Engineer: The target is a Nudix hydrolase domain-containing protein from Nitrobacteraceae, possibly just one domain of it: MKYKQFAALPFRVEASELSILLITTRRKRRWSVPKGSPMLCKRPHRVAAIEAYEEAGLRGKIGRQALGRFKHSKRKGKRRILCEVALYPLQVKKQHGRFPERGQRKLIWLPASQAARRVHRGKLRRLIESFARVHAKRH

The starting minibinder is: MSSSEIERLAQEFAARFQRFAQSDDDDDLDAEDEIIRIYERTLSILWTQYRETGDERALELYEQVRDSVFDQ

Computed backbone of the complex, before any changes:
Amino acid sequence: MKYKQFAALPFRVEASELSILLITTRRKRRWSVPKGSPMLCKRPHRVAAIEAYEEAGLRGKIGRQALGRFKHSKRKGKRRILCEVALYPLQVKKQHGRFPERGQRKLIWLPASQAARRVHRGKLRRLIESFARVHAKRH
Amino acid sequence: MSSSEIERLAQEFAARFQRFAQSDDDDDLDAEDEIIRIYERTLSILWTQYRETGDERALELYEQVRDSVFDQ
């Protein structure tokens, strides 16, 4: 697959509740996760963490293992193409008010089940649901 | 599958993906999920045909379908 991206699934746990941060995409205003293209000399999970900071102002602990992968359509010129996105868990420790893409996207914290329903993309939804189930079993 | 059946399978995917790729409906999440499902199933069928029978045309069509969804 020639087009790859790396995404962060930002989460936090407060009072035993798992919440997920979603952001809107720039063009389509769909609820999704921060993601970006490969960077020279950066491992995939580090790219995901960098994109989470640039797009949503998030810092925290990024997991080294992908939760899974999903395909996403992307406009290239006047047509759409597919790319594969690997998703990494980001435990958010800090949310900055100033960051590179501030004001370009809406951000929302939601309980994990609501976040899964909001994205509608079948595989991403299933990845969020699976992540929430694993979290519930540990706690 | 016969040679004409795998040709038709690949042609049907190509036509479907072309319509999807040129659509202006960016909010049709069901269409996006559907085309991804068809893409993966089409590849699986073509690969299985090649693996089980050695059908070189199935391998050629597999590579064509696999690569058709990316900007080359």
């Amino acid at each position: 697959m020639k087009y790859k991206q790396f995404a962060a699934l930002p989460f936090r746990v407060e009072a035993s509740e798992l919440s997920i941060l979603l952001i809107t995409t720039r063009r389509k205003r769909r609820w999704s996760v921060p993601k970006g293209s490969p960077m020279l000399c950066k491992r995939p999970h580090r790219v995901a963490a960098i994109e989470a900071y640039e797009e949503a102002g998030l810092r925290g602990k990024i997991g080294r293992q992908a939760l899974g992968r999903f395909k996403h359509s992307k406009r290239k010129g006047k047509r759409r193409i597919l790319c594969e996105v690997a998703l990494y868990p980001l435990q958010v420790k800090k949310q900055h008010g100033r960051f590179p893409e501030r004001g370009q996207r809406k951000l929302i914290w939601l309980p994990a089940s609501q976040a899964a329903r909001r994205v509608h993309r079948g595989k991403l939804r299933r990845l969020i649901e699976s992540f929430a189930r694993v979290h519930a079993k540990r706690h | 599958m016969s040679s004409s059946e795998i040709e038709r399978l690949a042609q049907e995917f190509a036509a479907r993906f072309q319509r999807f790729a040129q659509s202006d409906d960016d909010d049709d999440l069901d269409a996006e999920d559907e085309i991804i499902r068809i893409y993966e199933r089409t590849l699986s069928i073509l690969w299985t045909q090649y693996r089980e029978t050695g059908d070189e045309r199935a391998l050629e069509l597999y590579e064509q379908v696999r690569d058709s969804v990316f900007d080359q």

Analyst: All structures and binding effects here are inferred by computation, not measured.

Engineer: What happens with aspartate 67 to asparagine, in the binder's third helix?

Analyst: It is predicted to be harmful. Asp67 has no stable contact with the target, yet the variant can't be placed reliably. The contacts don't explain this, and the starting design remains the running best.

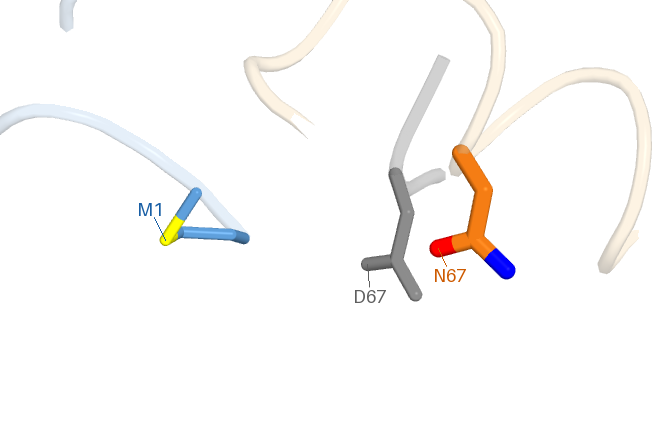
Aspartate 67 to asparagine near target Met1, with the old side chain gray, the new one orange and the target blue. Throughout, dashed lines are the polar contacts of just the one model drawn; the text goes by what most predictions agree on, which may be fewer bonds.

Engineer: And phenylalanine 20 to histidine, in the first helix?

Analyst: That is predicted to be neutral. Phe20 rests against target Ser73 and Arg80, with a backbone hydrogen bond to Arg80. Histidine keeps the Arg80 contacts and hydrogen-bonds to Ser73, so a polar ring seems an adequate substitute. Gains and losses elsewhere may cancel, and Phe20 stays.

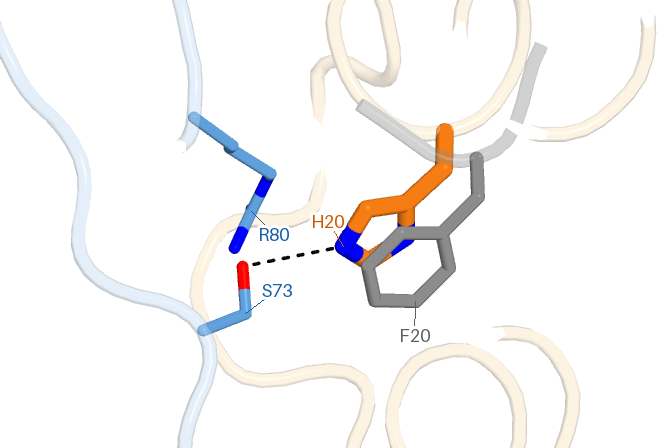
Phenylalanine 20 to histidine, with target Ser73 and Arg80.

Engineer: What about valine 69 to methionine, in the third helix?

Analyst: The modelled interaction gets weaker. Val69 both lies against target Leu82 and pairs with its backbone, while the methionine variant has no dependable placement. A longer side chain may not fit where the backbones come so close. Valine is kept.

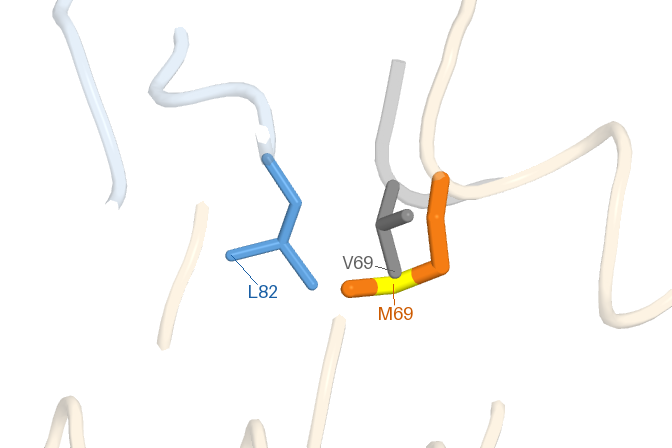
Valine 69 to methionine beside target Leu82.

Engineer: How does phenylalanine 17 to valine fare, in the first helix?

Analyst: It is predicted to be strongly deleterious. Phe17 also touches target Leu82, and with valine the binding mode becomes uncertain. The shorter side chain probably leaves a gap in this hydrophobic patch, so Phe17 stays.

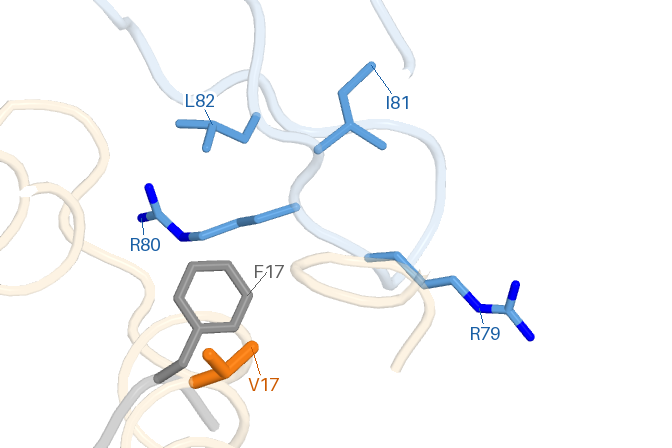
Phenylalanine 17 to valine, with target Arg79, Arg80, Ile81 and Leu82.

Engineer: Next is leucine 29 to glutamine, in the second helix.

Analyst: This is expected to enhance affinity. Leu29 lies against target Arg30 and His120. Glutamine preserves both contacts and adds a hydrogen bond to Arg30, suggesting that a polar tip suits these polar neighbours. The running best now carries Gln29.

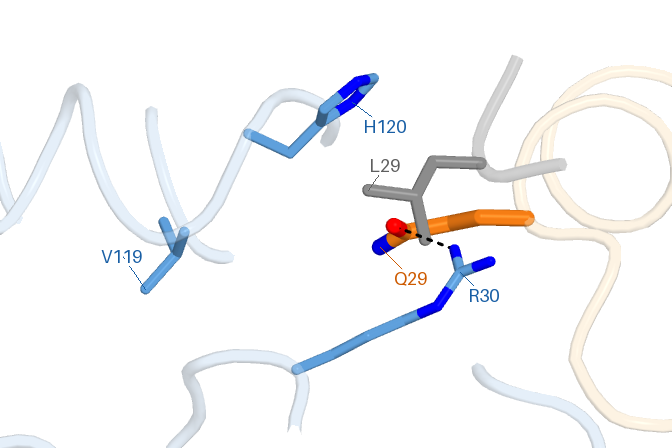
Leucine 29 to glutamine, with target Arg30, Val119 and His120.

Engineer: What does serine 23 to phenylalanine do, in the loop after the first helix?

Analyst: The binder is less likely to bind, by the model. The backbone hydrogen bond at this position moves from target Arg75 to Arg80, and the binder's Ala21 and Asp71 lose some packing. The bulky ring may displace the loop without gaining contacts of its own. Serine is retained.

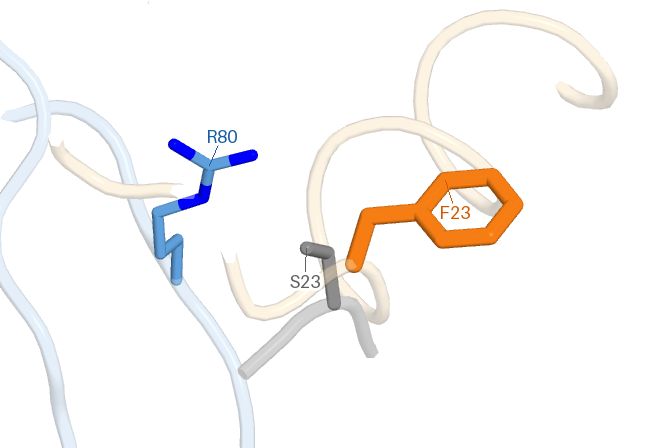
Serine 23 to phenylalanine near target Arg80.

Engineer: Suppose we take glutamine 29 to glutamate?

Analyst: That is predicted to be harmless, with no clear gain. The hydrogen bond to target Arg30 becomes a salt bridge, but the contact with His120 disappears. The trade appears even, so Gln29 remains.

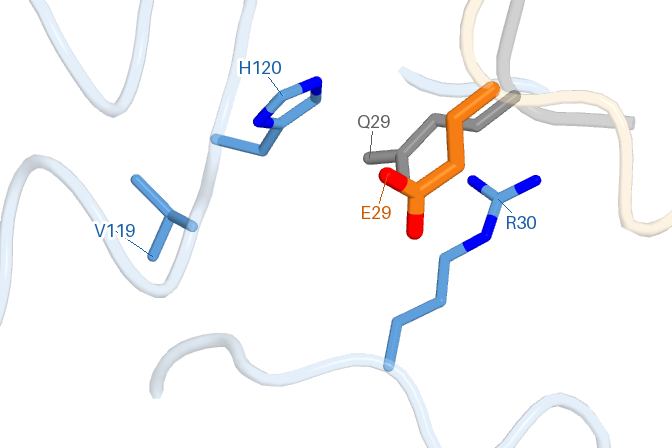
Glutamine 29 to glutamate, with target Arg30, Val119 and His120.

Engineer: And phenylalanine 70 to alanine, in the binder's tail?

Analyst: The modelled interaction gets stronger. Phe70 touches target Tyr3 and Leu82, whereas alanine sits against Lys2 and Tyr3. The binder's Tyr39 gains contact with target Met1 and Leu82, although its Asp71 loses some packing. Removing the ring may let the second helix settle closer. Ala70 is carried forward.

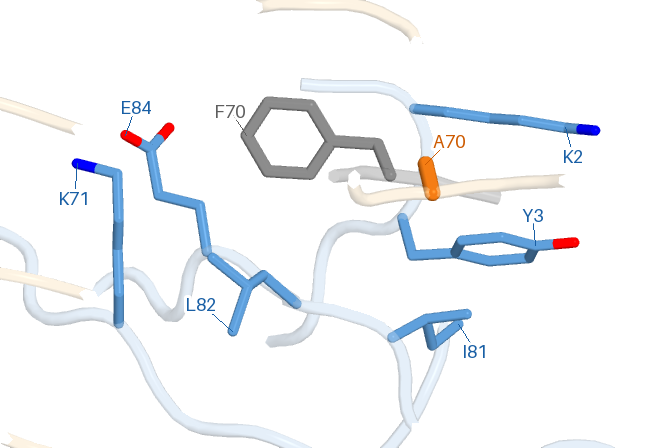
Phenylalanine 70 to alanine, with target residues including Lys2, Tyr3 and Leu82.

Engineer: What about its neighbour, aspartate 71 to tryptophan?

Analyst: That edit is expected to reduce affinity. Asp71 forms a salt bridge with target Lys2, while tryptophan only grazes Arg79. It seems to give up a charge pair without finding a surface to bury its ring against. Asp71 stays.

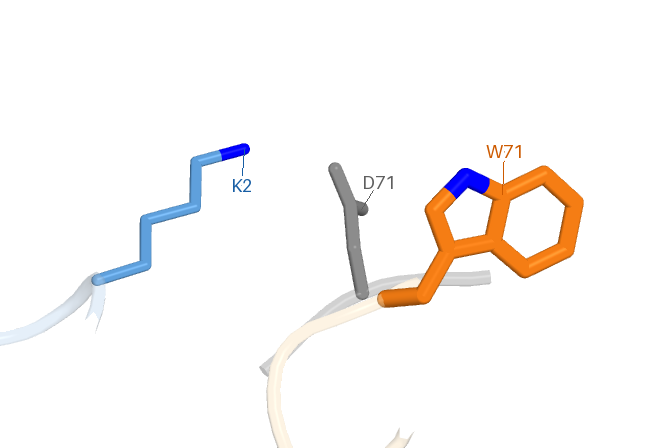
Aspartate 71 to tryptophan beside target Lys2.

Engineer: How about arginine 66 to aspartate, in the third helix?

Analyst: It is predicted to be beneficial. Arg66 has no lasting target contact, but aspartate hydrogen-bonds to the backbone of target Met1. The binder's Asp33 also gains a hydrogen bond to target His120, while its Asp71 loses the bridge to Lys2. Reversing the charge plausibly suits a site so rich in lysine and arginine. Asp66 joins the running best.

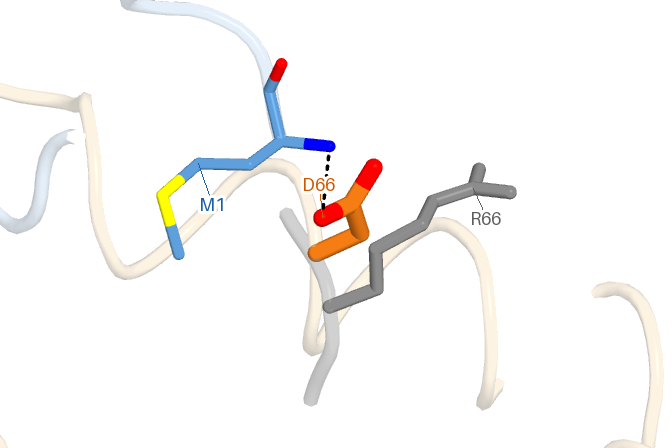
Arginine 66 to aspartate beside target Met1.

Engineer: This step combines alanine 21 to glycine, aspartate 26 to serine and valine 69 to leucine. What follows?

Analyst: Together they are predicted to be very harmful, and no reliable complex emerges. In the first helix, Ala21 pairs its backbone with target Arg80. In the loop, Asp26 makes salt bridges with Arg75 and Arg80 and also contacts Lys28 and Arg30. Val69 pairs with Leu82.

Glycine could loosen the helix, serine removes the charge, and leucine could crowd the backbone pairing, as methionine may. No single edit can be blamed, and none is kept.

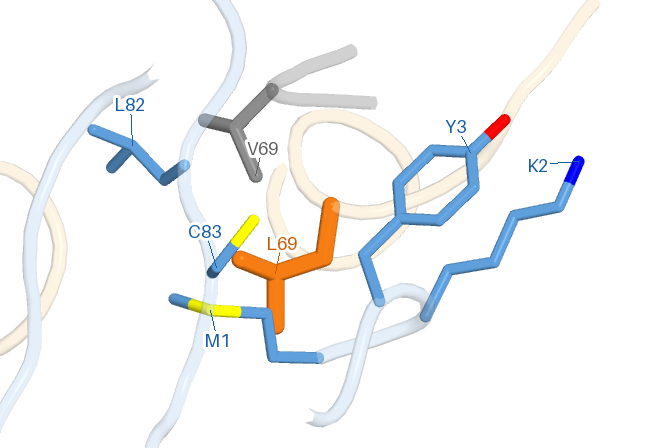
Valine 69 to leucine, laid onto the earlier design's pose, with target Met1, Lys2, Tyr3, Leu82 and Cys83.

Engineer: What of glutamate 32 to glutamine, in the second helix?

Analyst: Predicted affinity falls sharply, and the binder's position becomes uncertain. Glu32 makes a salt bridge with target Arg30, lies against His72 and Ser73, and hydrogen-bonds to the side chain and backbone of Ser73. Glutamine has nearly the same shape, so the charged carboxylate, accepting hydrogen bonds at both oxygens, is probably what matters. Glu32 stays.

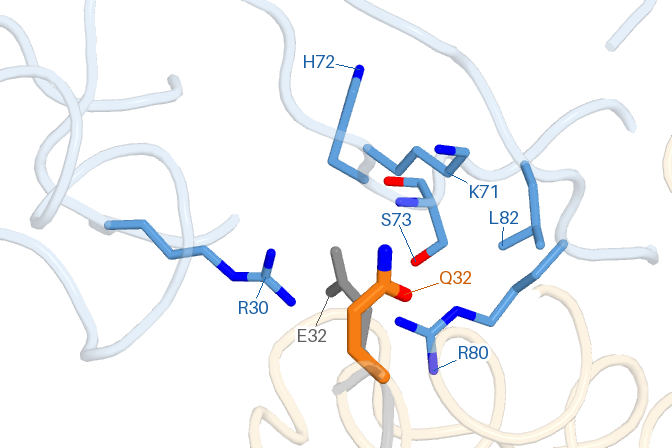
Glutamate 32 to glutamine, laid onto the earlier design's pose, with target residues including Arg30, His72 and Ser73.

Engineer: And isoleucine 36 to alanine, one turn along?

Analyst: The binder is far less likely to bind, by the model. Ile36 nestles against target Lys71 and Leu82, and the alanine variant finds no convincing fit. A methyl group is presumably too small to cover the leucine and the lysine's hydrocarbon stem. Isoleucine is retained.

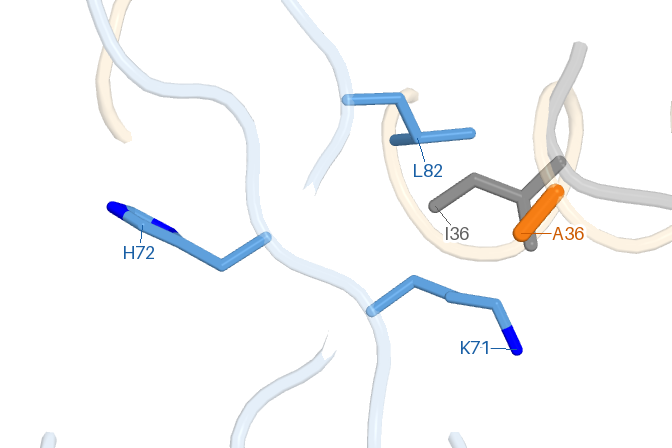
Isoleucine 36 to alanine, with target Lys71, His72 and Leu82.

Engineer: What comes of glutamine 18 to glutamate, serine 23 to alanine and isoleucine 38 to alanine together?

Analyst: The set is predicted to be helpful. At position 18, in the first helix, a hydrogen bond to target Arg79 becomes a salt bridge. Ala23 keeps the loop's backbone bond to Arg75, and position 38, in the second helix, has no persistent target contact either way.

Target Arg79 also gains packing from the binder's Ala21 and hydrogen bonds from the backbones of its Ser68 and Ala70. A better hold on that arginine is a plausible explanation, but the edits' contributions can't be separated. All three enter the running best.

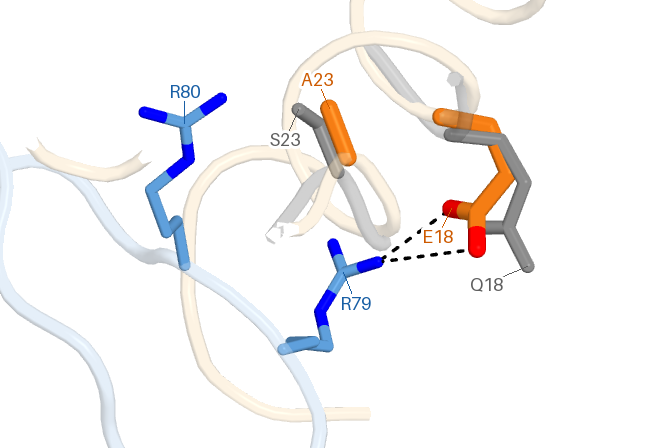
Serine 23 to alanine and glutamine 18 to glutamate, with target Arg79 and Arg80.

Engineer: What does aspartate 67 to asparagine do in this background?

Analyst: Here it is predicted to be neutral. Neither residue holds onto the target. The binder's Asp26 gains contacts with target Arg27 and Arg75, while its Ala70 loses the bond to Arg79. Since this edit is predicted to harm the starting design, its effect seems to depend on the surrounding sequence. Asp67 stays.

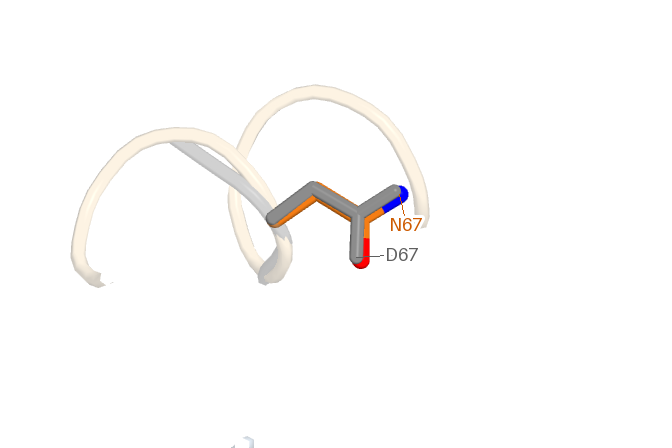
Aspartate 67 to asparagine, with no target residue close enough to be drawn.

Engineer: And aspartate 24 to lysine, in the loop after the first helix?

Analyst: The modelled interaction gets much weaker, with no trustworthy placement. Asp24 only brushes target Arg75, so lost contact explains little. More likely, the nearby lysines and arginines of the target repel the new positive charge. Aspartate is kept.

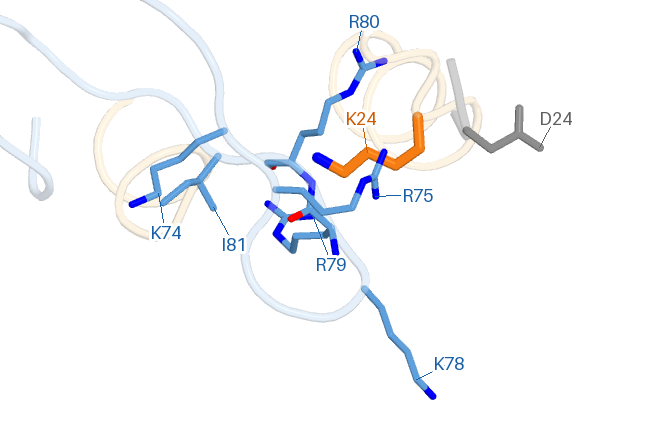
Aspartate 24 to lysine, laid onto the earlier design's pose, with target residues including Lys74, Arg75, Lys78, Arg79 and Arg80.

Engineer: What about phenylalanine 20 to glutamine, glutamine 29 to tyrosine and aspartate 66 to methionine as one step?

Analyst: The combination is expected to reduce affinity greatly, and the binding mode is left unresolved. It removes the ring resting on target Ser73 and Arg80, adds bulk beside Arg30 and His120, and replaces the acid that bonds to the backbone of Met1. Any of these could contribute, and none is carried forward.

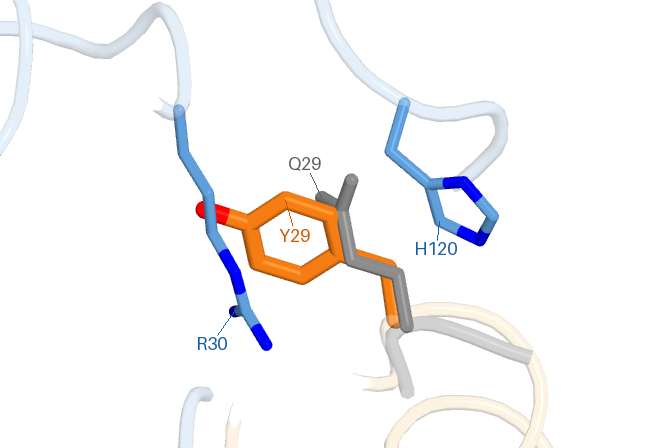
Glutamine 29 to tyrosine, laid onto the earlier design's pose, with target Arg30 and His120.

Engineer: Which design comes out best overall?

Analyst: The one carrying Glu18, Ala23, Gln29, Ala38, Asp66 and Ala70. It is predicted to bind far better than the start, with a confidently modelled interface. Its sequence is: MSSSEIERLAQEFAARFERFAQADDDDDQDAEDEIIRAYERTLSILWTQYRETGDERALELYEQVDDSVADQ

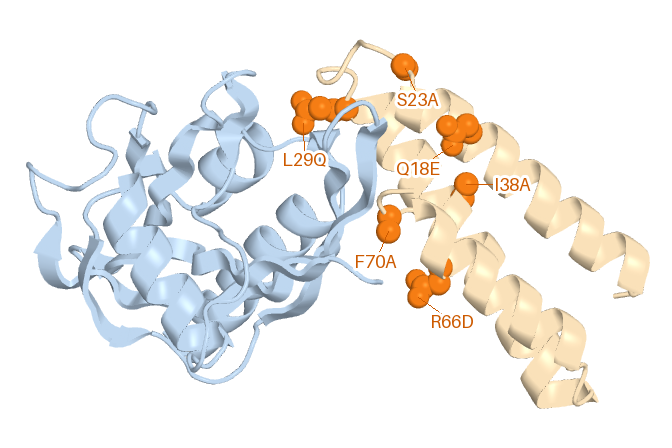
The whole final complex, with the target pale blue, the binder pale orange and the side chains that differ from the start as orange spheres.

Engineer: So what does this target want from a binder?

Analyst: The predictions favor a snug hydrophobic patch surrounded by acidic and polar groups. The binder's Phe17, Ile36, Tyr39 and Val69 cover target Leu82, with bulk preferred at 17 and 36, compact valine at 69 and a small residue next door at 70. The backbones of binder Ala21 and Val69 pair with the target's strand at Arg80 and Leu82, and a ring at 20, either phenylalanine or histidine, lies against Arg80.

Around that patch, the best-supported acid is the binder's Glu32, facing target Arg30 and Ser73. Binder Glu18 meets Arg79, Asp26 meets Arg75 and Arg80, Glu40 meets Lys71, and Asp66 and Asp71 engage the target's N-terminal residues, though not all of these are tested alone. Position 29 favors glutamine or glutamate over leucine.

The predictions argue against shrinking 17 or 36, lengthening 69, neutralizing 32, putting large aromatics at 23 or 71, and placing positive charge at 24 or 66, even where direct contact is slight or absent.